The starting design is a 65-residue minibinder that lays its second strand across a putative acetyltransferase from Budviciaceae, with its first helix and third strand also meeting the target. All structures and binding outcomes described here are computed predictions, not assay measurements.

Target: MVVEKGHYPIRLSQIDDLSTIASIERAAASLFSFDILPEEEQQETLPMSMLELAQSEKRLWVAADAQDEPMGFILMDAVGDWGWVKEVGVHPSFGRRGIGRRLIDTAIVWSRHQGSSYVGLTTFRDVAWNGPFYRRIGFNDFGQQALPAFLQDALVQEQVWSRAPRIAMYLNL

Starting design: MVELEGLVSREVSHRAFQYLVENGLKVRLYYTRIGDNMVAYFRSKDEELIEFTKELVKKLEEEEQ

Modelled complex:
């Protein structure tokens, strides 16, 4: 019997998942050195009301283990013609199993179904599981192209709290 | 942790955030979409700072129209 890849099914979140998502956020943030993200910023989680809204609008997914417990998540928004990866996280104990890639693939499919032409995000430029990871998936840097306002705003805000360079990236759909 | 949540235009939320940063007052700002609007969340451990942020947003909203 061959065990199939992807036995960590990805599903829409449920209300009972939301506190676990917050725990995953903190656990994933702990992978950054304080030289990249200060200790107090590593404790920051998304507003609970934001998670609740996304859950109700079917824009928040989890990757679940065999006990149906979340061990990764992705939160999406849509802005004009863009899907926006607001946050994606995988619990460090479940890292390096392709779960992050499968969460991003889910976001890409969702964005196509919304009729979006692009998927955009912001991330640390040089952290191995951030900028380099998205580049391997096929996301591009903007280079000299103007950022859409929502990504430019996000970068400005995120750089206030971050000690390492952040960038915006995009994928054509 | 305390927060302000509201239907705040991107222009107002950006101006509020910029004012806070320029004055060394650190508040986190998040956005999400509800329909065609962006909802802003301002968060801080500092309750008095969130109250100040509420008044700042209110003033900036009044200036918009």
């Amino acid at each position: 019997m061959v065990v199939e890849k992807g036995h960590y099914p990805i599903r829409l979140s449920q209300i009972d998942d939301l506190s676990t998502i917050a725990s995953i956020e903190r656990a994933a943030a702990s992978l950054f050195s304080f030289d990249i993200l200060p200790e107090e910023e590593q404790q920051e989680t998304l507003p609970m009301s934001m998670l609740e809204l996304a859950q109700s609008e079917k824009r928040l997914w989890v990757a679940a283990d065999a006990q149906d417990e979340p061990m990764g998540f992705i939160l999406m928004d849509a802005v004009g013609d863009w899907g926006w990866v607001k946050e994606v996280g995988v619990h460090p104990s479940f890292g390096r199993r392709g779960i992050g890639r499968r969460l991003i693939d889910t976001a890409i499919v969702w964005s196509r179904h919304q009729g979006s032409s692009y998927v955009g995000l912001t991330t640390f430029r040089d952290v191995a599981w951030n900028g380099p990871f998205y580049r391997r998936i096929g996301f591009n840097d903007f280079g000299q192209q103007a950022l859409p306002a929502f990504l430019q705003d996000a970068l400005v805000q995120e750089q206030v709290w971050s000690r390492a360079p952040r960038i915006a990236m995009y994928l054509n759909l | 942790m305390v927060e302000l949540e509201g239907l705040v235009s991107r222009e107002v939320s950006h101006r509020a955030f910029q004012y806070l940063v320029e004055n060394g007052l650190k508040v986190r700002l998040y956005y999400t979409r509800i329909g065609d609007n962006m909802v802003a969340y301002f968060r801080s451990k500092d309750e008095e700072l969130i109250e100040f942020t509420k008044e700042l947003v209110k003033k900036l909203e009044e200036e918009e129209q």

In the first mutant, binder L29, which rests against target Q157, and Y41, against target P47 and M50, undergo the replacements L29P and Y41F. The pair is expected to hurt and is set aside. No reliable binding pose emerges; proline may distort the second strand, though the lost tyrosine hydroxyl could also matter.

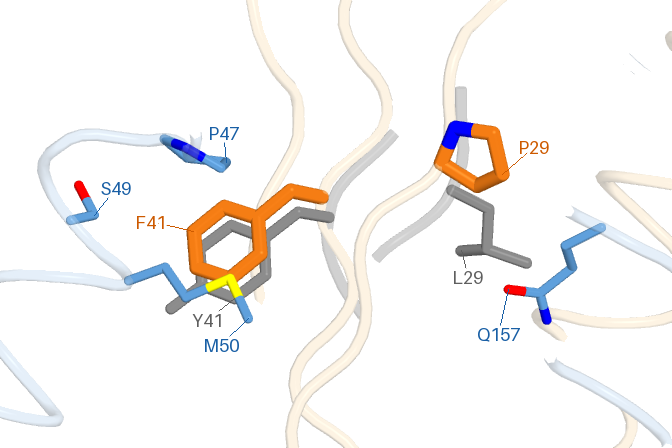
L29P and Y41F near target P47, S49, M50 and Q157, with old side chains gray, new ones orange and target residues blue. Here and below, any dashes link polar atoms that lie close in one sampled model; the text follows the consensus of the predictions, so the two can differ.

E5Y replaces a first-strand glutamate that hydrogen-bonds to target S49. Predicted binding is about the same, so glutamate stays. The tyrosine finds no lasting partner, suggesting that the bond contributes little.

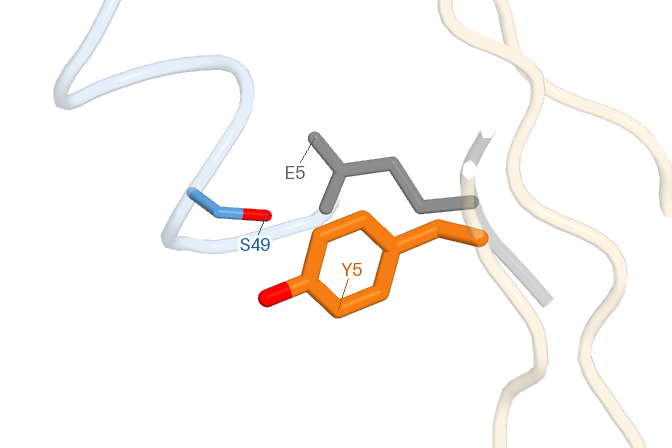
E5Y beside target S49.

R28M and L29P alter second-strand neighbors: the arginine forms a salt bridge with target E41 and touches E44 and W161, while the leucine meets Q157. This mutant is predicted to bind far worse. It has no dependable pose, and lost charge pairing may compound strand distortion.

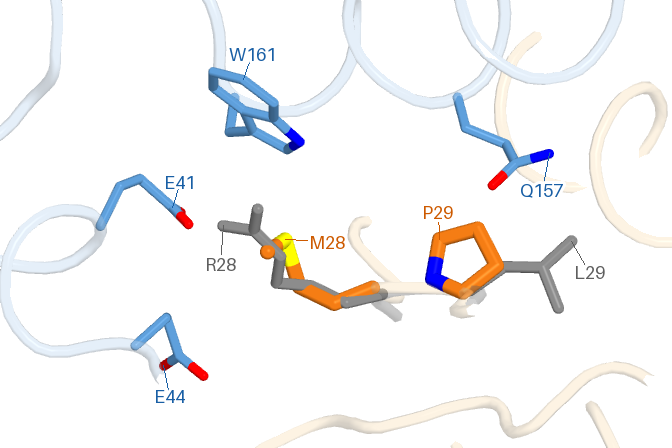
R28M and L29P with target E41, E44, Q157 and W161.

F17N replaces a helix phenylalanine lying against target Q157 and V160, and R33A a second-strand arginine bonded to the target's A78 backbone. Together they are expected to help greatly, giving the best design so far. Binder N17 hydrogen-bonds to target Q157 and the D153 backbone, while binder A33 only grazes D77 and A78. An amide may suit this partly polar target helix, but neither replacement is tested alone.

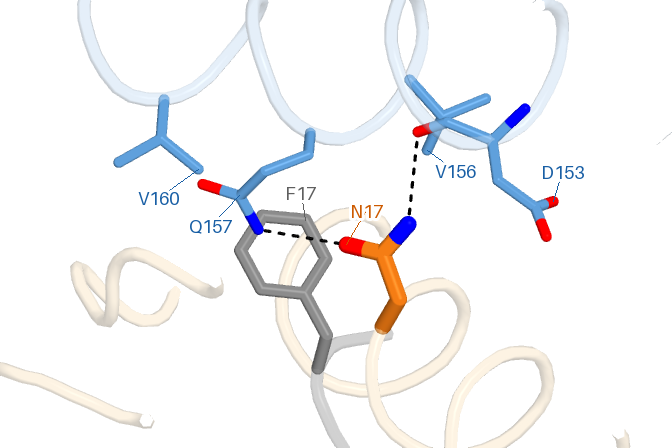
F17N with target D153, V156, Q157 and V160.

A33V enlarges that new alanine beside target D77 and A78. Little change in binding is predicted, and alanine is retained. Valine touches target V79 and makes a backbone hydrogen bond to D77, gains perhaps offset by the loss of binder N17's hydrogen bonds.

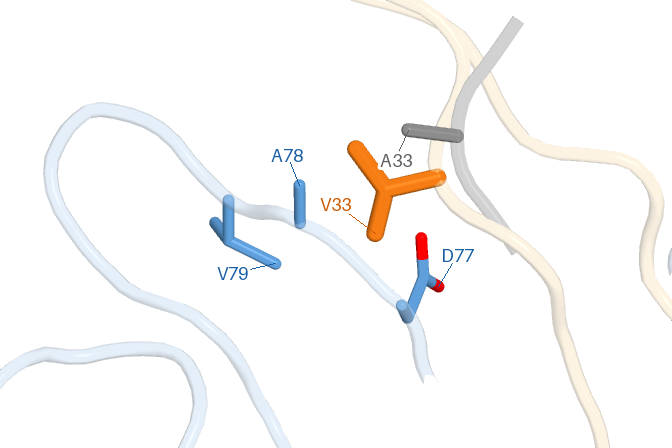
A33V beside target D77, A78 and V79.

R28L removes the arginine that pairs with target E41 and leans on E44 and W161. It is expected to hurt severely. Leucine keeps only the E44 contact, implying that this acidic patch favors arginine's charge and reach.

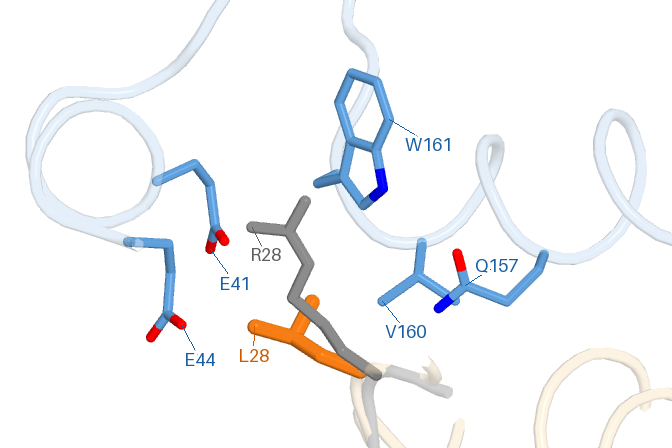
R28L with target E41, E44 and W161.

R28M replaces the same arginine, and R43M a third-strand arginine that forms a salt bridge with target E44 and bonds to the T45 backbone. The mutant is predicted to bind much worse. No convincing pose is found, plausibly because neutral methionines cannot complement the target's glutamates.

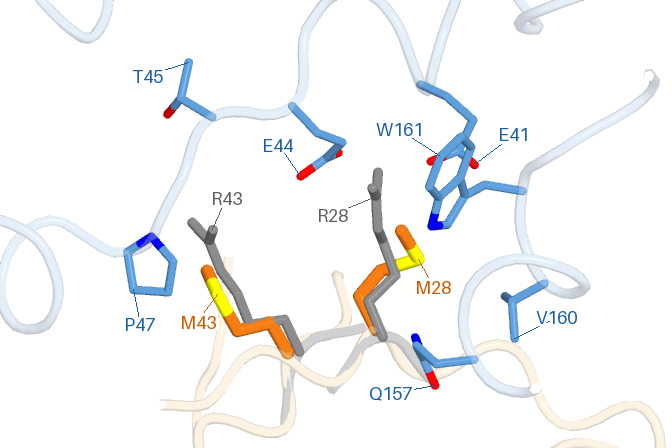
R28M and R43M with target E41, E44, T45 and W161.

E3A and V27F change a first-strand residue and a loop residue that brush target P47 and Q157, respectively. The combination is expected to hurt. Alanine makes no stable contact, while phenylalanine lies against Q157 and bonds to it through the backbone. Binder N17 and L29 lose their bonds to that glutamine, so the ring may disturb its surroundings.

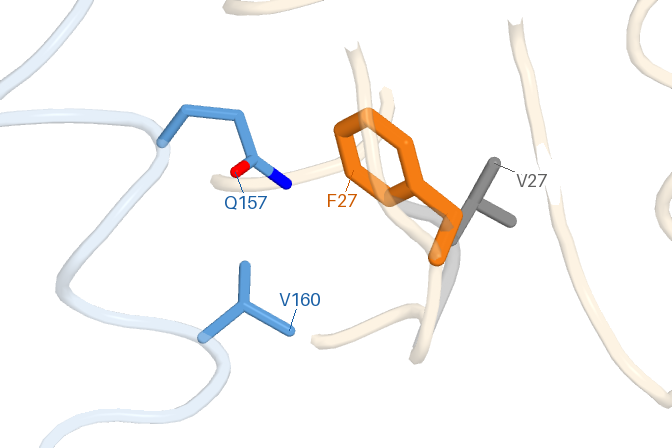
V27F beside target Q157 and V160.

V21L lengthens a helix residue nestled against target V156 and V160. This mutant is predicted to bind worse. Leucine retains only V160, and binder H14 and N17 lose contacts with target D153, as though the extra bulk shifts the helix.

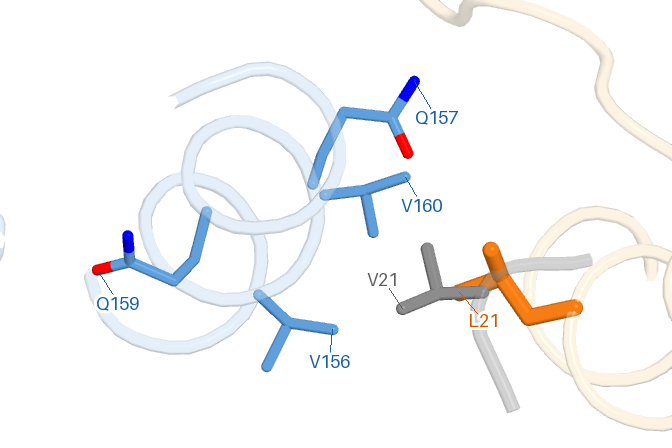
V21L with target V156, Q157, Q159 and V160.

G6A adds a methyl group to a first-strand glycine with no persistent target contact. It is expected to help and joins F17N and R33A in the best design so far. Alanine has no steady partner either, so contacts do not explain the gain; it may stiffen the strand.

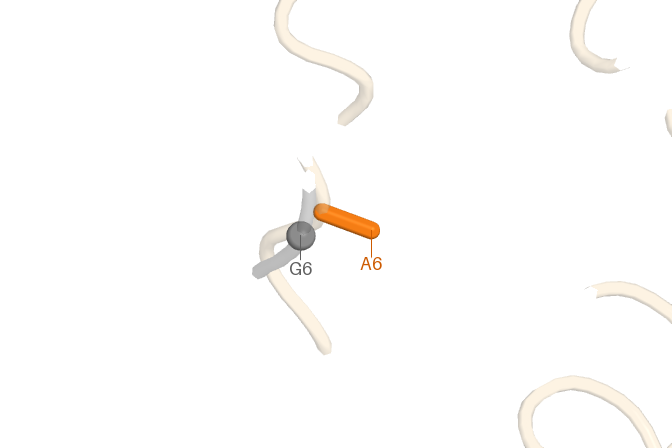
G6A, with no target residue close enough to draw.

E3I replaces the glutamate at the fringe of target P47. Predicted binding hardly moves, and the replacement is dropped. Isoleucine settles against P47, but polar contacts lost elsewhere, including that of binder R28 with target E44, may cancel the benefit.

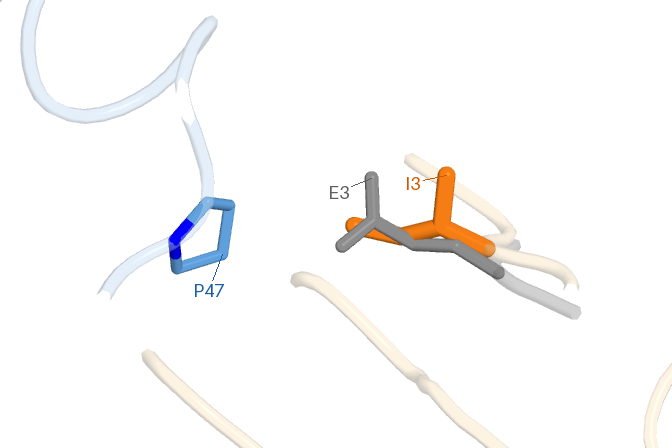
E3I beside target P47.

V27M and A33R alter residues whose backbones bond to target Q157 and D77, respectively. The pair is expected to hurt. Both bonds survive and the arginine's backbone adds one to target R59, but binder V21, K26 and R28 lose interactions with target V160, W161 and E44. Those losses may outweigh the additions.

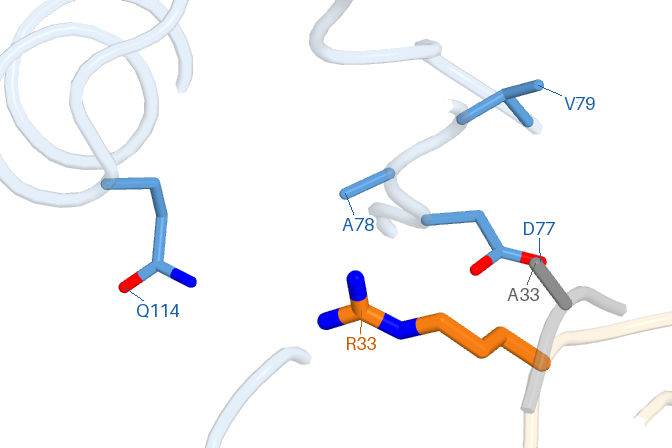
A33R with target D77, A78, V79 and Q114.

H14K replaces a helix histidine hydrogen-bonded to target D153, and T32F a second-strand threonine bonded to target D77. This mutant is predicted to bind far worse. Both bonds disappear, although the phenylalanine touches target M50, L53, A54, R59, L75 and D77. Broader packing apparently cannot compensate, perhaps because the ring crowds charged groups.

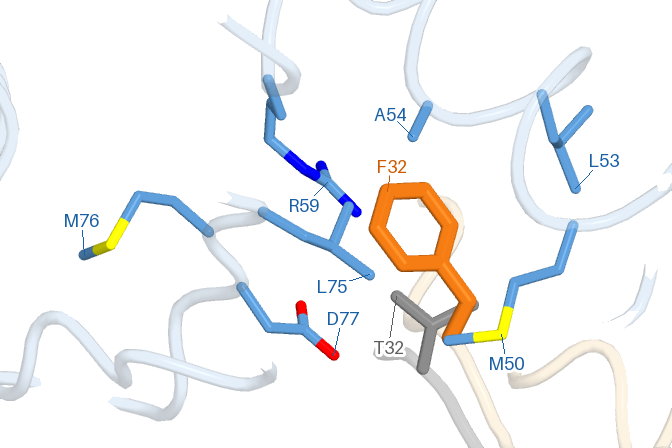
T32F among target M50, L53, R59, L75 and D77.

Y31T and I34Y both fall in the second strand. The original tyrosine touches target W84, bonds to the F150 and A154 backbones, and uses its own backbone to bond to K86; the isoleucine meets target L53. The mutant is predicted to bind better and becomes the best design so far. Binder T31 adds a side-chain bond to K86, binder Y34 keeps the L53 contact, and the intervening T32 and A33 gain bonds to target R59. The strand may seat more closely, though the credit cannot be divided.

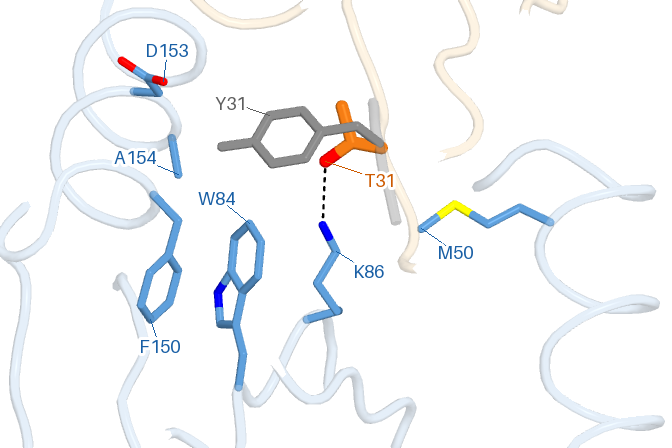
Y31T with target W84, K86, F150 and A154.

Y34R exchanges the new tyrosine resting on target L53. It is expected to make little difference, so tyrosine stays. Arginine still meets L53 and forms a salt bridge with target E57, but repulsion from nearby target R59 and the loss of binder T32's hydrogen bonds may balance that gain.

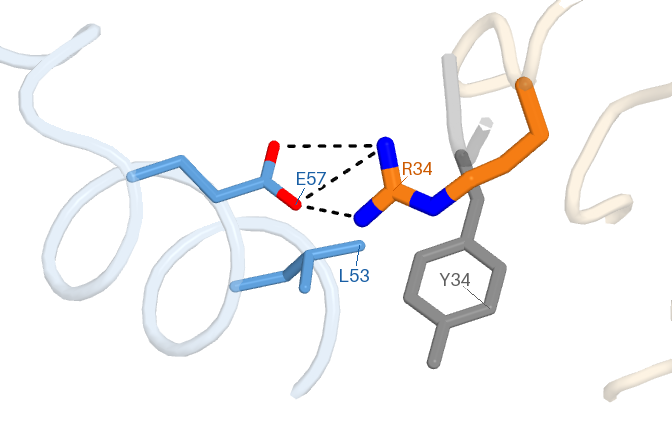
Y34R beside target L53 and E57.

E5D shortens the residue bonded to target S49, and K26A trims a loop lysine lying on target W161. Predicted binding is essentially unchanged, and neither is kept. Aspartate preserves the bond while alanine loses W161, suggesting that the lysine's contact is dispensable.

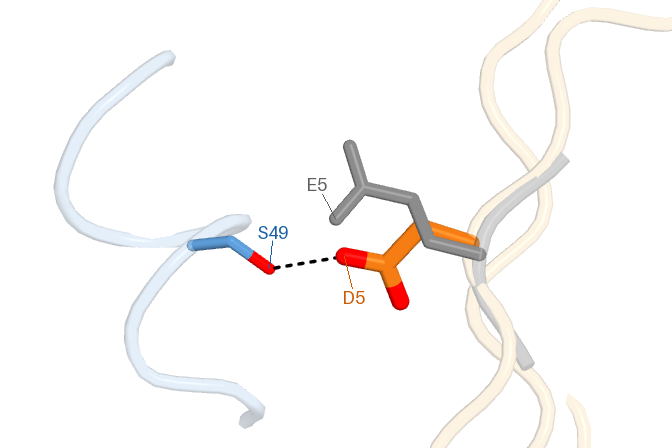
E5D beside target S49.

H14R replaces the histidine bonded to target D153, and Y30R a second-strand tyrosine that bonds to target E44 and covers L46 and P47. Together they are expected to hurt. The arginines keep the packing but neither hydrogen bond, so positive charge near an acid seems insufficient without suitable geometry.

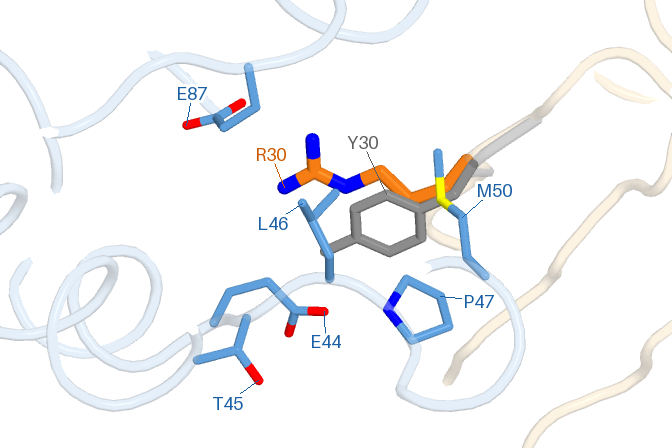
Y30R with target E44, L46 and P47.

R28H replaces the arginine now paired with both target E41 and E44, and T32H the threonine that touches target M50 and bonds to R59 and D77. The mutant is predicted to bind far worse. Binder H28 hydrogen-bonds to E41 but lacks the salt bridges and the W161 contact, and binder H32 meets only target L53. Weakening both polar sites probably explains the drop.

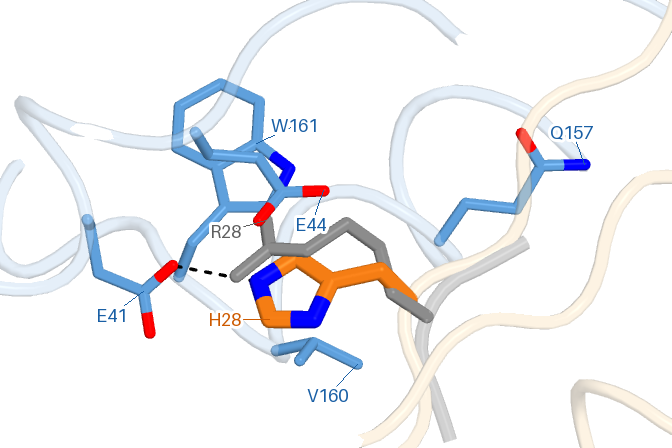
R28H with target E41, E44, V160 and W161.

The best design overall carries G6A, F17N, Y31T, R33A and I34Y. Its interface is modelled with confidence, and it is predicted to bind far better than the start.

Final design: MVELEALVSREVSHRANQYLVENGLKVRLYTTAYGDNMVAYFRSKDEELIEFTKELVKKLEEEEQ

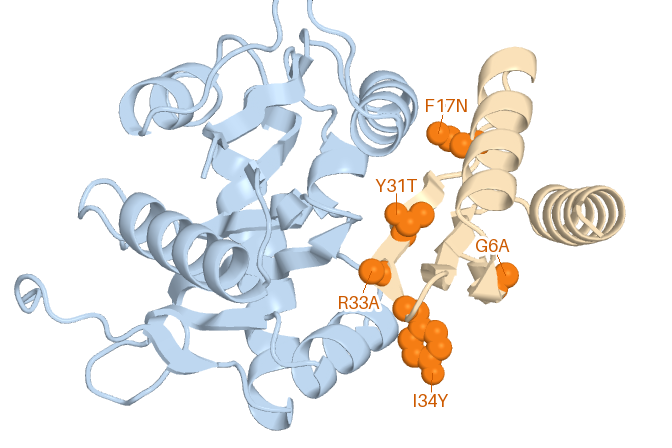
The final complex, with the target pale blue, the binder pale orange and side chains that differ from the start as orange spheres.

The predictions favor a binder whose second strand carries the interface. The clearest preference is for arginine at binder position 28, against target E41, E44 and W161, with binder Y30 and R43 also engaging E44. Farther along, the favored strand has threonines at 31 and 32 bonding to target K86, R59 and D77, alanine or valine at 33, and a side chain at 34 long enough to reach target L53. On the binder helix, H14 and N17 offer hydrogen bonds to target D153 and Q157, and a compact valine at 21 fits target V156 and V160. Away from the contacts, alanine is preferred to glycine at binder position 6.

The predictions disfavor removing the charge at binder position 28 or enlarging 21 to leucine. On the less certain evidence of paired replacements, they also disfavor proline at 29, rings at 27 or 32, and long basic side chains at 14 or 30.